The target is dynein light chain: MLLSPNKSRKMSDRKAVIKNADMSEEMQQDAVDCATQALEKYNIEKDIAAYIKKEFDKKYNPTWHCIVGRNFGSYVTHETRHFIYFYLGQVAILLFKSG

The starting antibody Fv, numbered sequentially along its heavy (H:) and light (L:) chains: VH: QVQLQQSGPELVKPGASVKISCKASGYTFDNYAISWVKQRPGEGPEWIGRILLILGKSSSTGKFKDKATLTADKSSNTAYIHLSSLTSEDSAVYFCARRRYPRAFAYWGQGTTLTVSS VL: DIQMTQSPASLSASVGEAVTITCRLSENVDNFFAWYQQKQGKSPQLLVYREDNLAEGVPSRFSGSGSGTQFSLKINSLQPEDFGTYYCQHSNDDTYTFGGGTKLEIK

Modelled complex:
Amino acid sequence: MLLSPNKSRKMSDRKAVIKNADMSEEMQQDAVDCATQALEKYNIEKDIAAYIKKEFDKKYNPTWHCIVGRNFGSYVTHETRHFIYFYLGQVAILLFKSG
Amino acid sequence: QVQLQQSGPELVKPGASVKISCKASGYTFDNYAISWVKQRPGEGPEWIGRILLILGKSSSTGKFKDKATLTADKSSNTAYIHLSSLTSEDSAVYFCARRRYPRAFAYWGQGTTLTVSS
Amino acid sequence: DIQMTQSPASLSASVGEAVTITCRLSENVDNFFAWYQQKQGKSPQLLVYREDNLAEGVPSRFSGSGSGTQFSLKINSLQPEDFGTYYCQHSNDDTYTFGGGTKLEIK
Repeated sequence: MLLSPNKSRKMSDRKAVIKNADMSEEMQQDAVDCATQALEKYNIEKDIAAYIKKEFDKKYNPTWHCIVGRNFGSYVTHETRHFIYFYLGQVAILLFKSG
Repeated sequence: QVQLQQSGPELVKPGASVKISCKASGYTFDNYAISWVKQRPGEGPEWIGRILLILGKSSSTGKFKDKATLTADKSSNTAYIHLSSLTSEDSAVYFCARRRYPRAFAYWGQGTTLTVSS
Repeated sequence: DIQMTQSPASLSASVGEAVTITCRLSENVDNFFAWYQQKQGKSPQLLVYREDNLAEGVPSRFSGSGSGTQFSLKINSLQPEDFGTYYCQHSNDDTYTFGGGTKLEIK
């Protein structure tokens, strides 16, 4: 069975769910918007993460880190007010600033 | 395809209130902010504020804090702007708009003309 | 609040010419800057986002540039469908600010 990684999921139907955030409301919306664009453009989790990280470095200054996957553990240190963990559909996204 | 369908034109008297709707389709309504924009004839657009559906929170600029209330009904995929204590200065076309790209409005409703006249 | 001055306010040009529209801001800003075209009686249409990226479906004769306090939209080889009013827009932390507009008319 050959499907485009994102085709059958209908990118416009992926629900965003904020699981944990230490981040301003506008920045949280920017994170969701940015991840949505990344998932429209890329299928590989590494490329999705790279896109999100680079966009946040441009808007909010370095240095951002992004992890994208379905099932991962994490333990990170982040700058105050610069952390979000959310789902977009079944894809989990961890985005934070450190360094 | 993303569509934003606004309610029809309104003719109202000074001092009244009006509620303009913006029905969204073609995307996950709950994931995106909806902004409202005022445009008077011959003038540039003016951003009123937005509702963040992911958080269920709204805000507007200081100029509009006592004029406009932004709400949404997630069950009907509809955003609303409620304008109160209307004067002739409120006569304008009102747009709802949604982002596709960072900090830019790619999708717009068709506009709702509000005329405040005695 | 950031003030934006869009110039010129109006512009006449012939099909095939190139034109440039400029927005100046009262302070340095990042590159979250956009341009819109609006036809009489219609909604604005996004042309350029994040300073120099064309929105989907926008012809390559449109280009954006700039940084800091000055941003420009260039239209190369004007077409009849390009007349209308153009607006710049900047977004900072939690607000959006639009320019006053440039009305582009065919000579």

All structures and binding outcomes here were predicted by computer, and none was measured.

## Candidate 1: H:A33Y and H:L55K

The predicted outcome of H:A33Y with H:L55K was a large loss of binding. In the starting design, the initial template, H:A33 grazed target Q29 (target residues carry no prefix), while H:L55 packed against E25 and Q28 on the same helix. The candidate had no reliable pose, so crowding by tyrosine and lost leucine packing were only possible explanations.

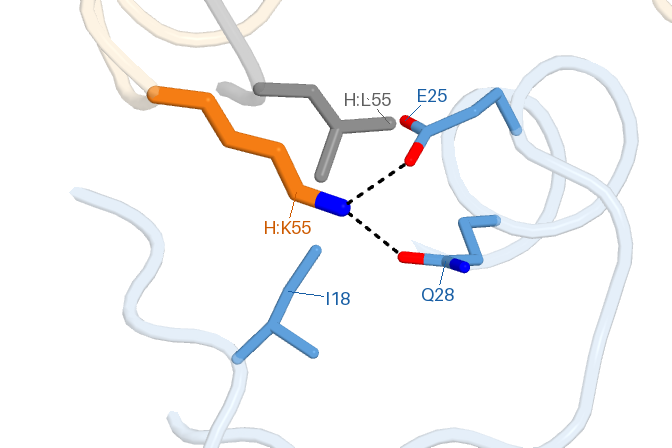
H:L55K beside I18, E25 and Q28, with the old side chain gray, the new one orange and target residues blue. Each close-up shows one of several predicted models, with close polar atoms joined by dashes; the text follows the consensus of the predictions, so the two can differ.

## Candidate 2: H:T28N and H:L55F

According to the prediction, the H:T28N and H:L55F variant bound better than the template. In CDR-H1, H:N28 traded threonine's hydrogen bond to the S12 backbone for packing against that residue. In CDR-H2, H:F55 kept the E25 and Q28 contacts and also reached I18, a plausible benefit of its larger hydrophobic surface. Nearby, H:Y32 now met T36 and H:I54 met V32. Both swaps entered the template.

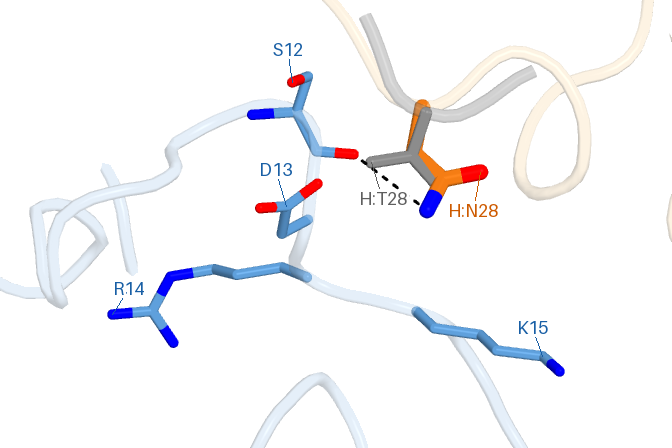
H:T28N beside target S12, D13, R14 and K15.

## Candidate 3: H:L52I and L:R50K

Owing to H:L52I and L:R50K, the modelled complex weakened sharply. H:L52 had rested on E26 and Q29, but in a shifted pose isoleucine lay against E25 instead. L:K50 lost arginine's salt bridge to E55 and hydrogen-bonded to N61 and the backbone of K58 and K59. Even these conservative swaps changed side-chain branching and reach, which may have unsettled the fit.

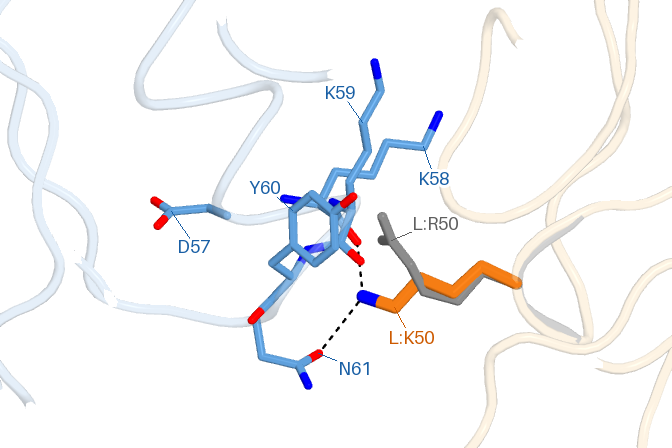
L:R50K near target K58, K59 and N61, with the old binder laid onto the new pose.

## Candidate 4: H:F55G and H:R103Y

Combining H:F55G and H:R103Y led to a steep fall in predicted binding. Glycine removed the ring that had covered I18, E25 and Q28. In CDR-H3, tyrosine replaced an arginine that packed against K59 despite their shared positive charge. No dependable pose emerged, though stripping away hydrophobic packing was a plausible cost.

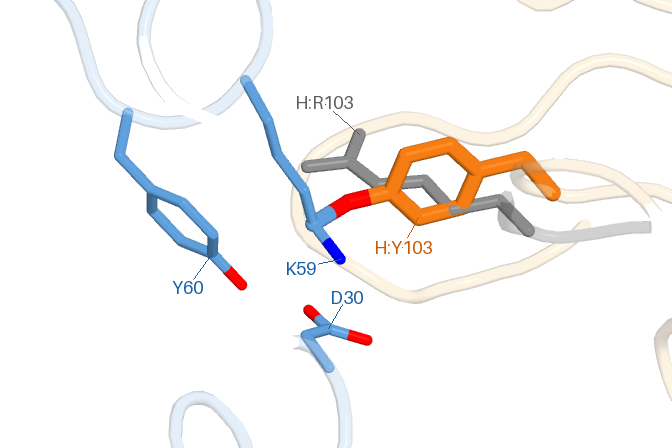
H:R103Y near target D30, K59 and Y60.

## Candidate 5: H:R50K, H:L52I and H:Y101T

The variant carrying H:R50K, H:L52I and H:Y101T was predicted to bind worse than the template. H:K50 preserved the salt bridge to E26, and H:T101 skimmed Q37 as tyrosine had. The clearest change was at H:52, where isoleucine only brushed E26 and Q29. Branching closer to the backbone may have suited this helix surface less well than leucine's shape.

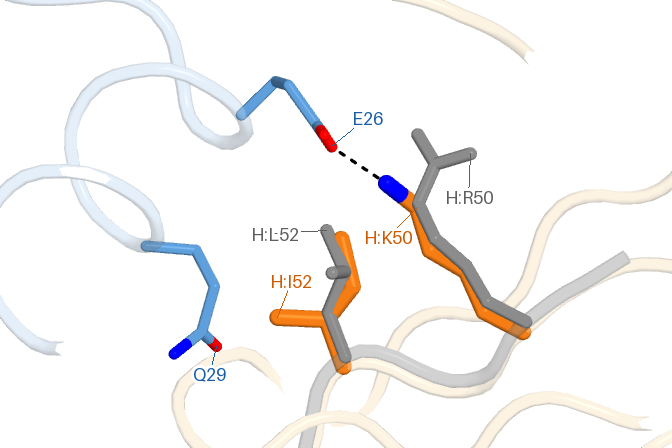
H:L52I and H:R50K beside target E26 and Q29.

## Candidate 6: H:N31D and H:R103K

With H:N31D and H:R103K, the computed complex became much weaker. H:N31 had hydrogen-bonded to the backbone of R14 and A16 and packed on K15 and A16. Aspartate, which lacks asparagine's donor group, lost these contacts and sat near the likewise negative D33 as the pose moved. H:K103 left K59 and found no stable partner. Lost hydrogen bonds and charge repulsion probably contributed.

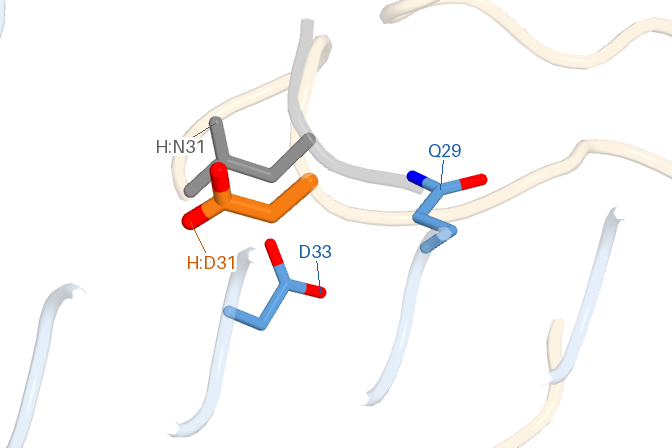
H:N31D near target Q29 and D33, with the old binder laid onto the new pose.

## Candidate 7: H:N31D and H:R103W

The result of H:N31D with H:R103W was a large loss of predicted binding. Aspartate again replaced the amide that bonded to R14 and A16, while a bulky indole replaced the arginine beside K59. The candidate could not be placed with confidence. Its shared swap with candidate 6 cast suspicion on H:N31D, although H:R103 had changed both times.

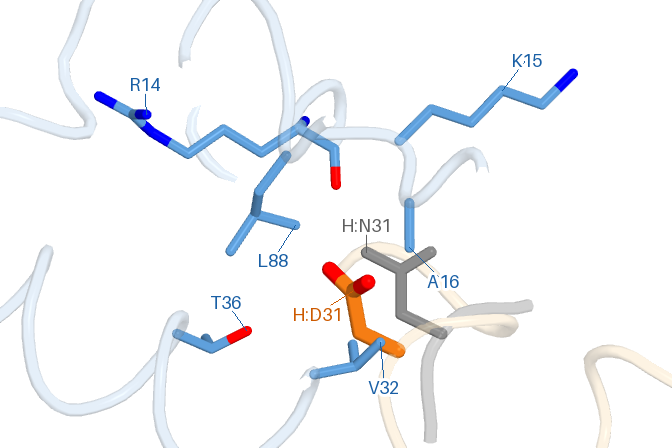
H:N31D near target R14, K15 and A16, with the variant laid onto the template's pose.

## Candidate 8: H:Y32A and H:F55Y

In the prediction, the H:Y32A and H:F55Y variant bound less well than the template. Alanine gave up tyrosine's packing on T36 and merely grazed Q29. H:Y55 stayed on E25 and hydrogen-bonded to Q28, but lost I18. The binder shifted, and H:R99 lost its salt bridge to D33. The new polar contacts apparently did not repay these losses.

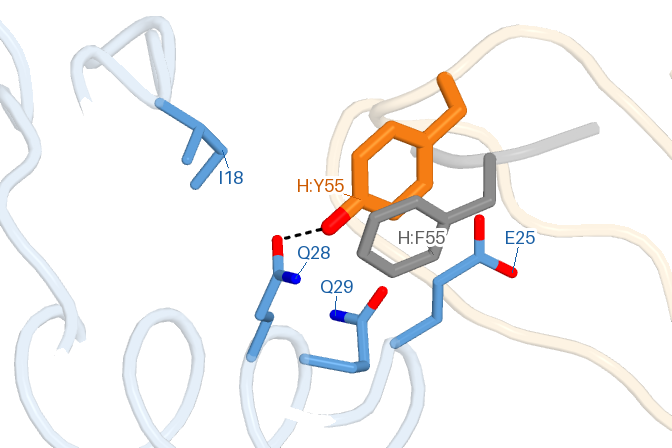
H:F55Y among target I18, E25, Q28 and Q29.

## Candidate 9: H:Y101R and L:D94T

After H:Y101R and L:D94T, the modelled complex held about as well as before. Arginine, like tyrosine, scarcely reached Q37, suggesting a tolerant position. In CDR-L3, threonine removed a negative charge near E26 but made no lasting contact itself. Neither that relief nor new packing of H:N31 on T36 yielded a clear benefit, and the template was kept.

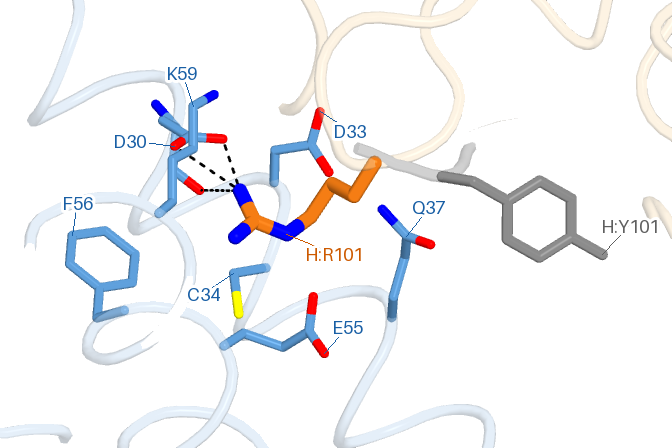
H:Y101R near target D33, Q37 and K59.

## Candidate 10: H:N31Y and H:A33H

The outcome of H:N31Y and H:A33H was a severe drop in predicted binding. Rings replaced both the compact asparagine against R14, K15 and A16 and the alanine next to Q29. CDR-H1 may have lacked room for them, but without a trustworthy pose this remained conjecture.

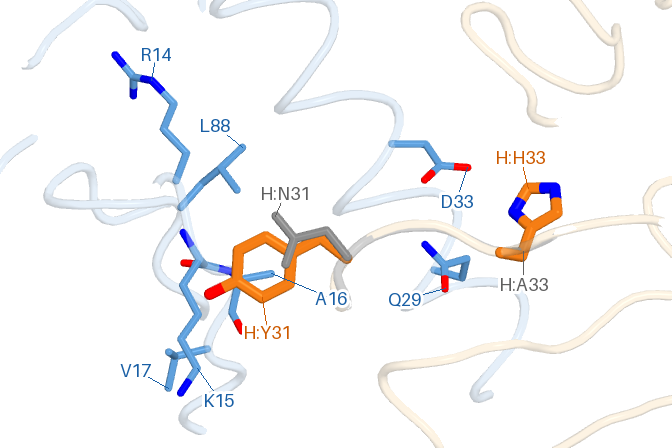
H:N31Y and H:A33H near target R14, A16 and Q29, with the variant laid onto the template's pose.

## Candidate 11: H:Y101Q and H:P102L

The H:Y101Q and H:P102L variant was predicted to bind better than the template. H:Q101 remained marginal at Q37. Proline at H:102 had only skimmed E55, whereas leucine packed against D30 and D33. Even acidic residues offer carbon atoms to pack on, and leucine's reach was the likelier source of the gain, though it was never tested alone. Both swaps were carried forward.

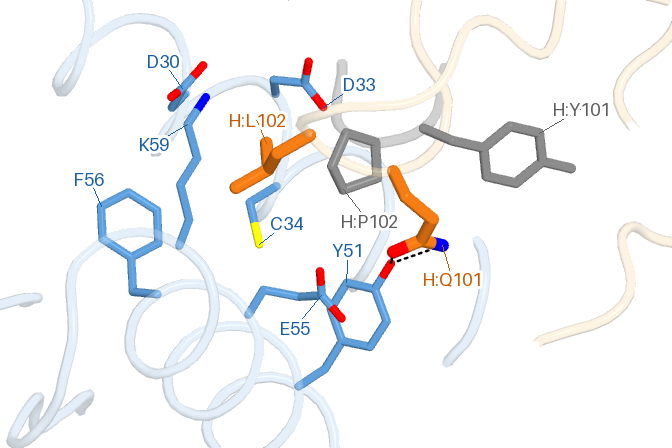
H:P102L and H:Y101Q near target D30, D33, C34 and E55.

## Candidate 12: H:N31R, H:L52Y and H:R103I

Owing to H:N31R, H:L52Y and H:R103I, the predicted complex weakened. H:R31 retained asparagine's hydrogen bonds to R14, Q29 and T36, but exchanged packing on V32 and T36 for A16 and lost a backbone bond to D33. H:Y52 kept leucine's contacts and added a hydrogen bond to E26. H:I103 lost touch with K59, and H:Y32 left T36. These scattered losses seemingly outweighed the additions.

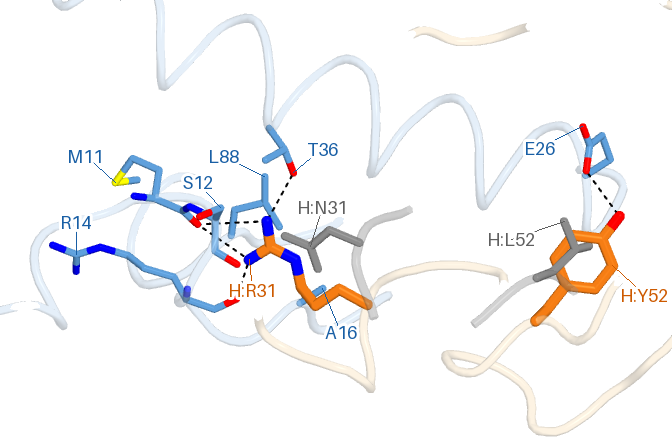
H:N31R and H:L52Y near target R14, A16, E26 and T36.

## Candidate 13: H:D30W, H:L52A and H:R100P

Together, H:D30W, H:L52A and H:R100P produced a large loss of computed binding. H:W30 packed on K15 and bonded to the A16 backbone, but the main-chain hydrogen bond from H:30 to Q29 disappeared. H:A52 no longer reached E25, E26 or Q29. H:P100, lacking a backbone NH, lost arginine's main-chain bond to Q37. The pose moved, plausibly because several holds on one helix went at once.

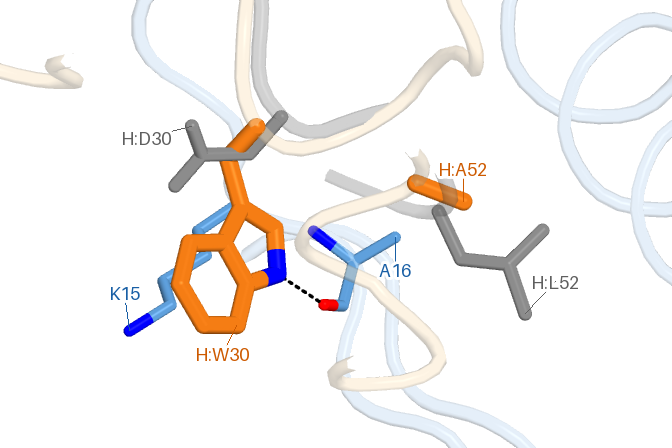
H:L52A and H:D30W with target K15 and A16, the old binder laid onto the new pose.

## Candidate 14: H:A33H and L:R50Q

According to the prediction, the H:A33H and L:R50Q variant bound far worse than the template. Histidine packed on and hydrogen-bonded to Q29, which alanine had only brushed, but H:L52 lost that residue and H:Y32 lost T36. Neutral L:Q50 gave up the E55 salt bridge and moved from K58 to K59. Histidine may have gained its contacts at its neighbors' expense, and the missing charge may also have mattered.

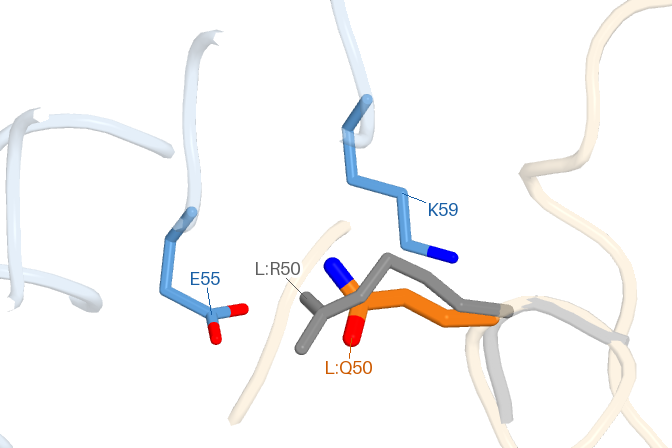
L:R50Q near target E55 and K59, with the old binder laid onto the new pose.

## Candidate 15: H:I54L, H:K57R and L:D94S

With H:I54L, H:K57R and L:D94S, the modelled complex strengthened. H:L54 matched isoleucine's contacts with I18, Q29 and V32, and H:R57 kept the E25 salt bridge without lysine's packing. L:S94 made no steady contact, shedding both repulsion from E26 and D30 and a salt bridge to K59. Charge relief may have helped, yet a similar change in candidate 9 brought no clear gain, so the contacts left the cause unresolved. All three swaps were kept.

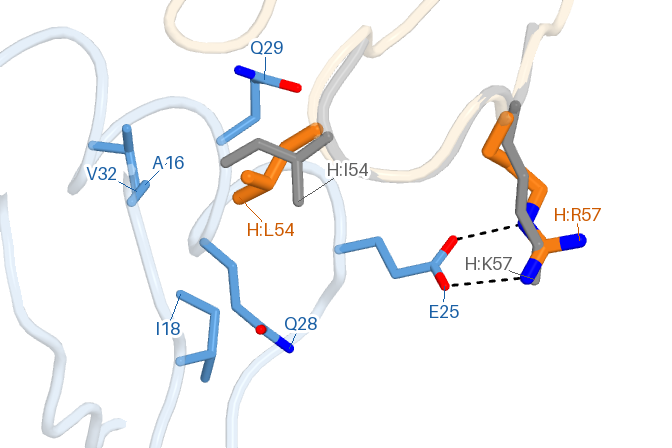
H:I54L and H:K57R near target I18, E25, Q29 and V32.

## The resulting design

Candidate 15 was the best overall, with a confidently modelled interface and far better predicted binding than the start. It carried H:T28N, H:I54L, H:L55F, H:K57R, H:Y101Q, H:P102L and L:D94S.

Its sequence: VH: QVQLQQSGPELVKPGASVKISCKASGYNFDNYAISWVKQRPGEGPEWIGRILLLFGRSSSTGKFKDKATLTADKSSNTAYIHLSSLTSEDSAVYFCARRRQLRAFAYWGQGTTLTVSS VL: DIQMTQSPASLSASVGEAVTITCRLSENVDNFFAWYQQKQGKSPQLLVYREDNLAEGVPSRFSGSGSGTQFSLKINSLQPEDFGTYYCQHSNDSTYTFGGGTKLEIK

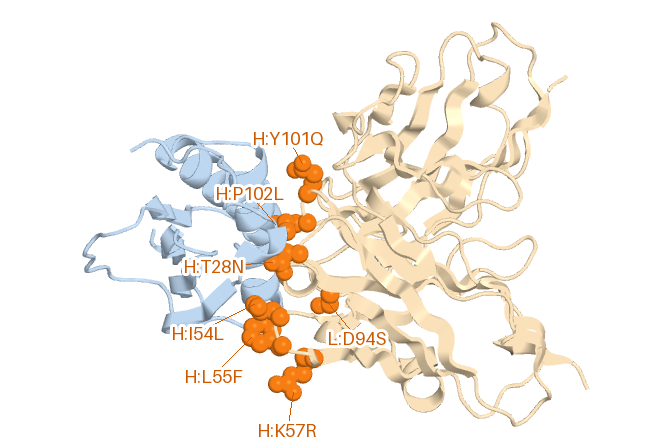
The whole final complex, with the target pale blue, the binder pale orange and side chains that differ from the start as orange spheres.

## What the target wanted

The predictions favored a binder that gripped the helix from E25 to Q37 with both charge and packing. Arginines at H:50, H:57 and H:99 paired with E26, E25 and D30/D33, respectively. Leucines at H:52 and H:54 and phenylalanine at H:55 covered the stretch from E25 to V32 and neighboring I18, while leucine at H:102 lay against D30, D33, C34 and K59. Asparagine at H:31 and tyrosine at H:32 held the region around T36, and backbone groups in CDR-H1 and CDR-H2 hydrogen-bonded to Q29. H:101 accepted varied side chains, and L:94 did well with a small neutral one.

Since swaps always came in groups, the warnings were provisional. The predictions disfavored candidates that replaced H:N31 or H:L52, put a ring at H:33, or made H:55 tiny or more polar. They also disfavored those that replaced H:R103 or L:R50, even though both arginines sat beside target lysines. Above all, they favored adding hydrophobic packing while preserving the existing hold on the helix, and avoiding new contacts that came at its expense.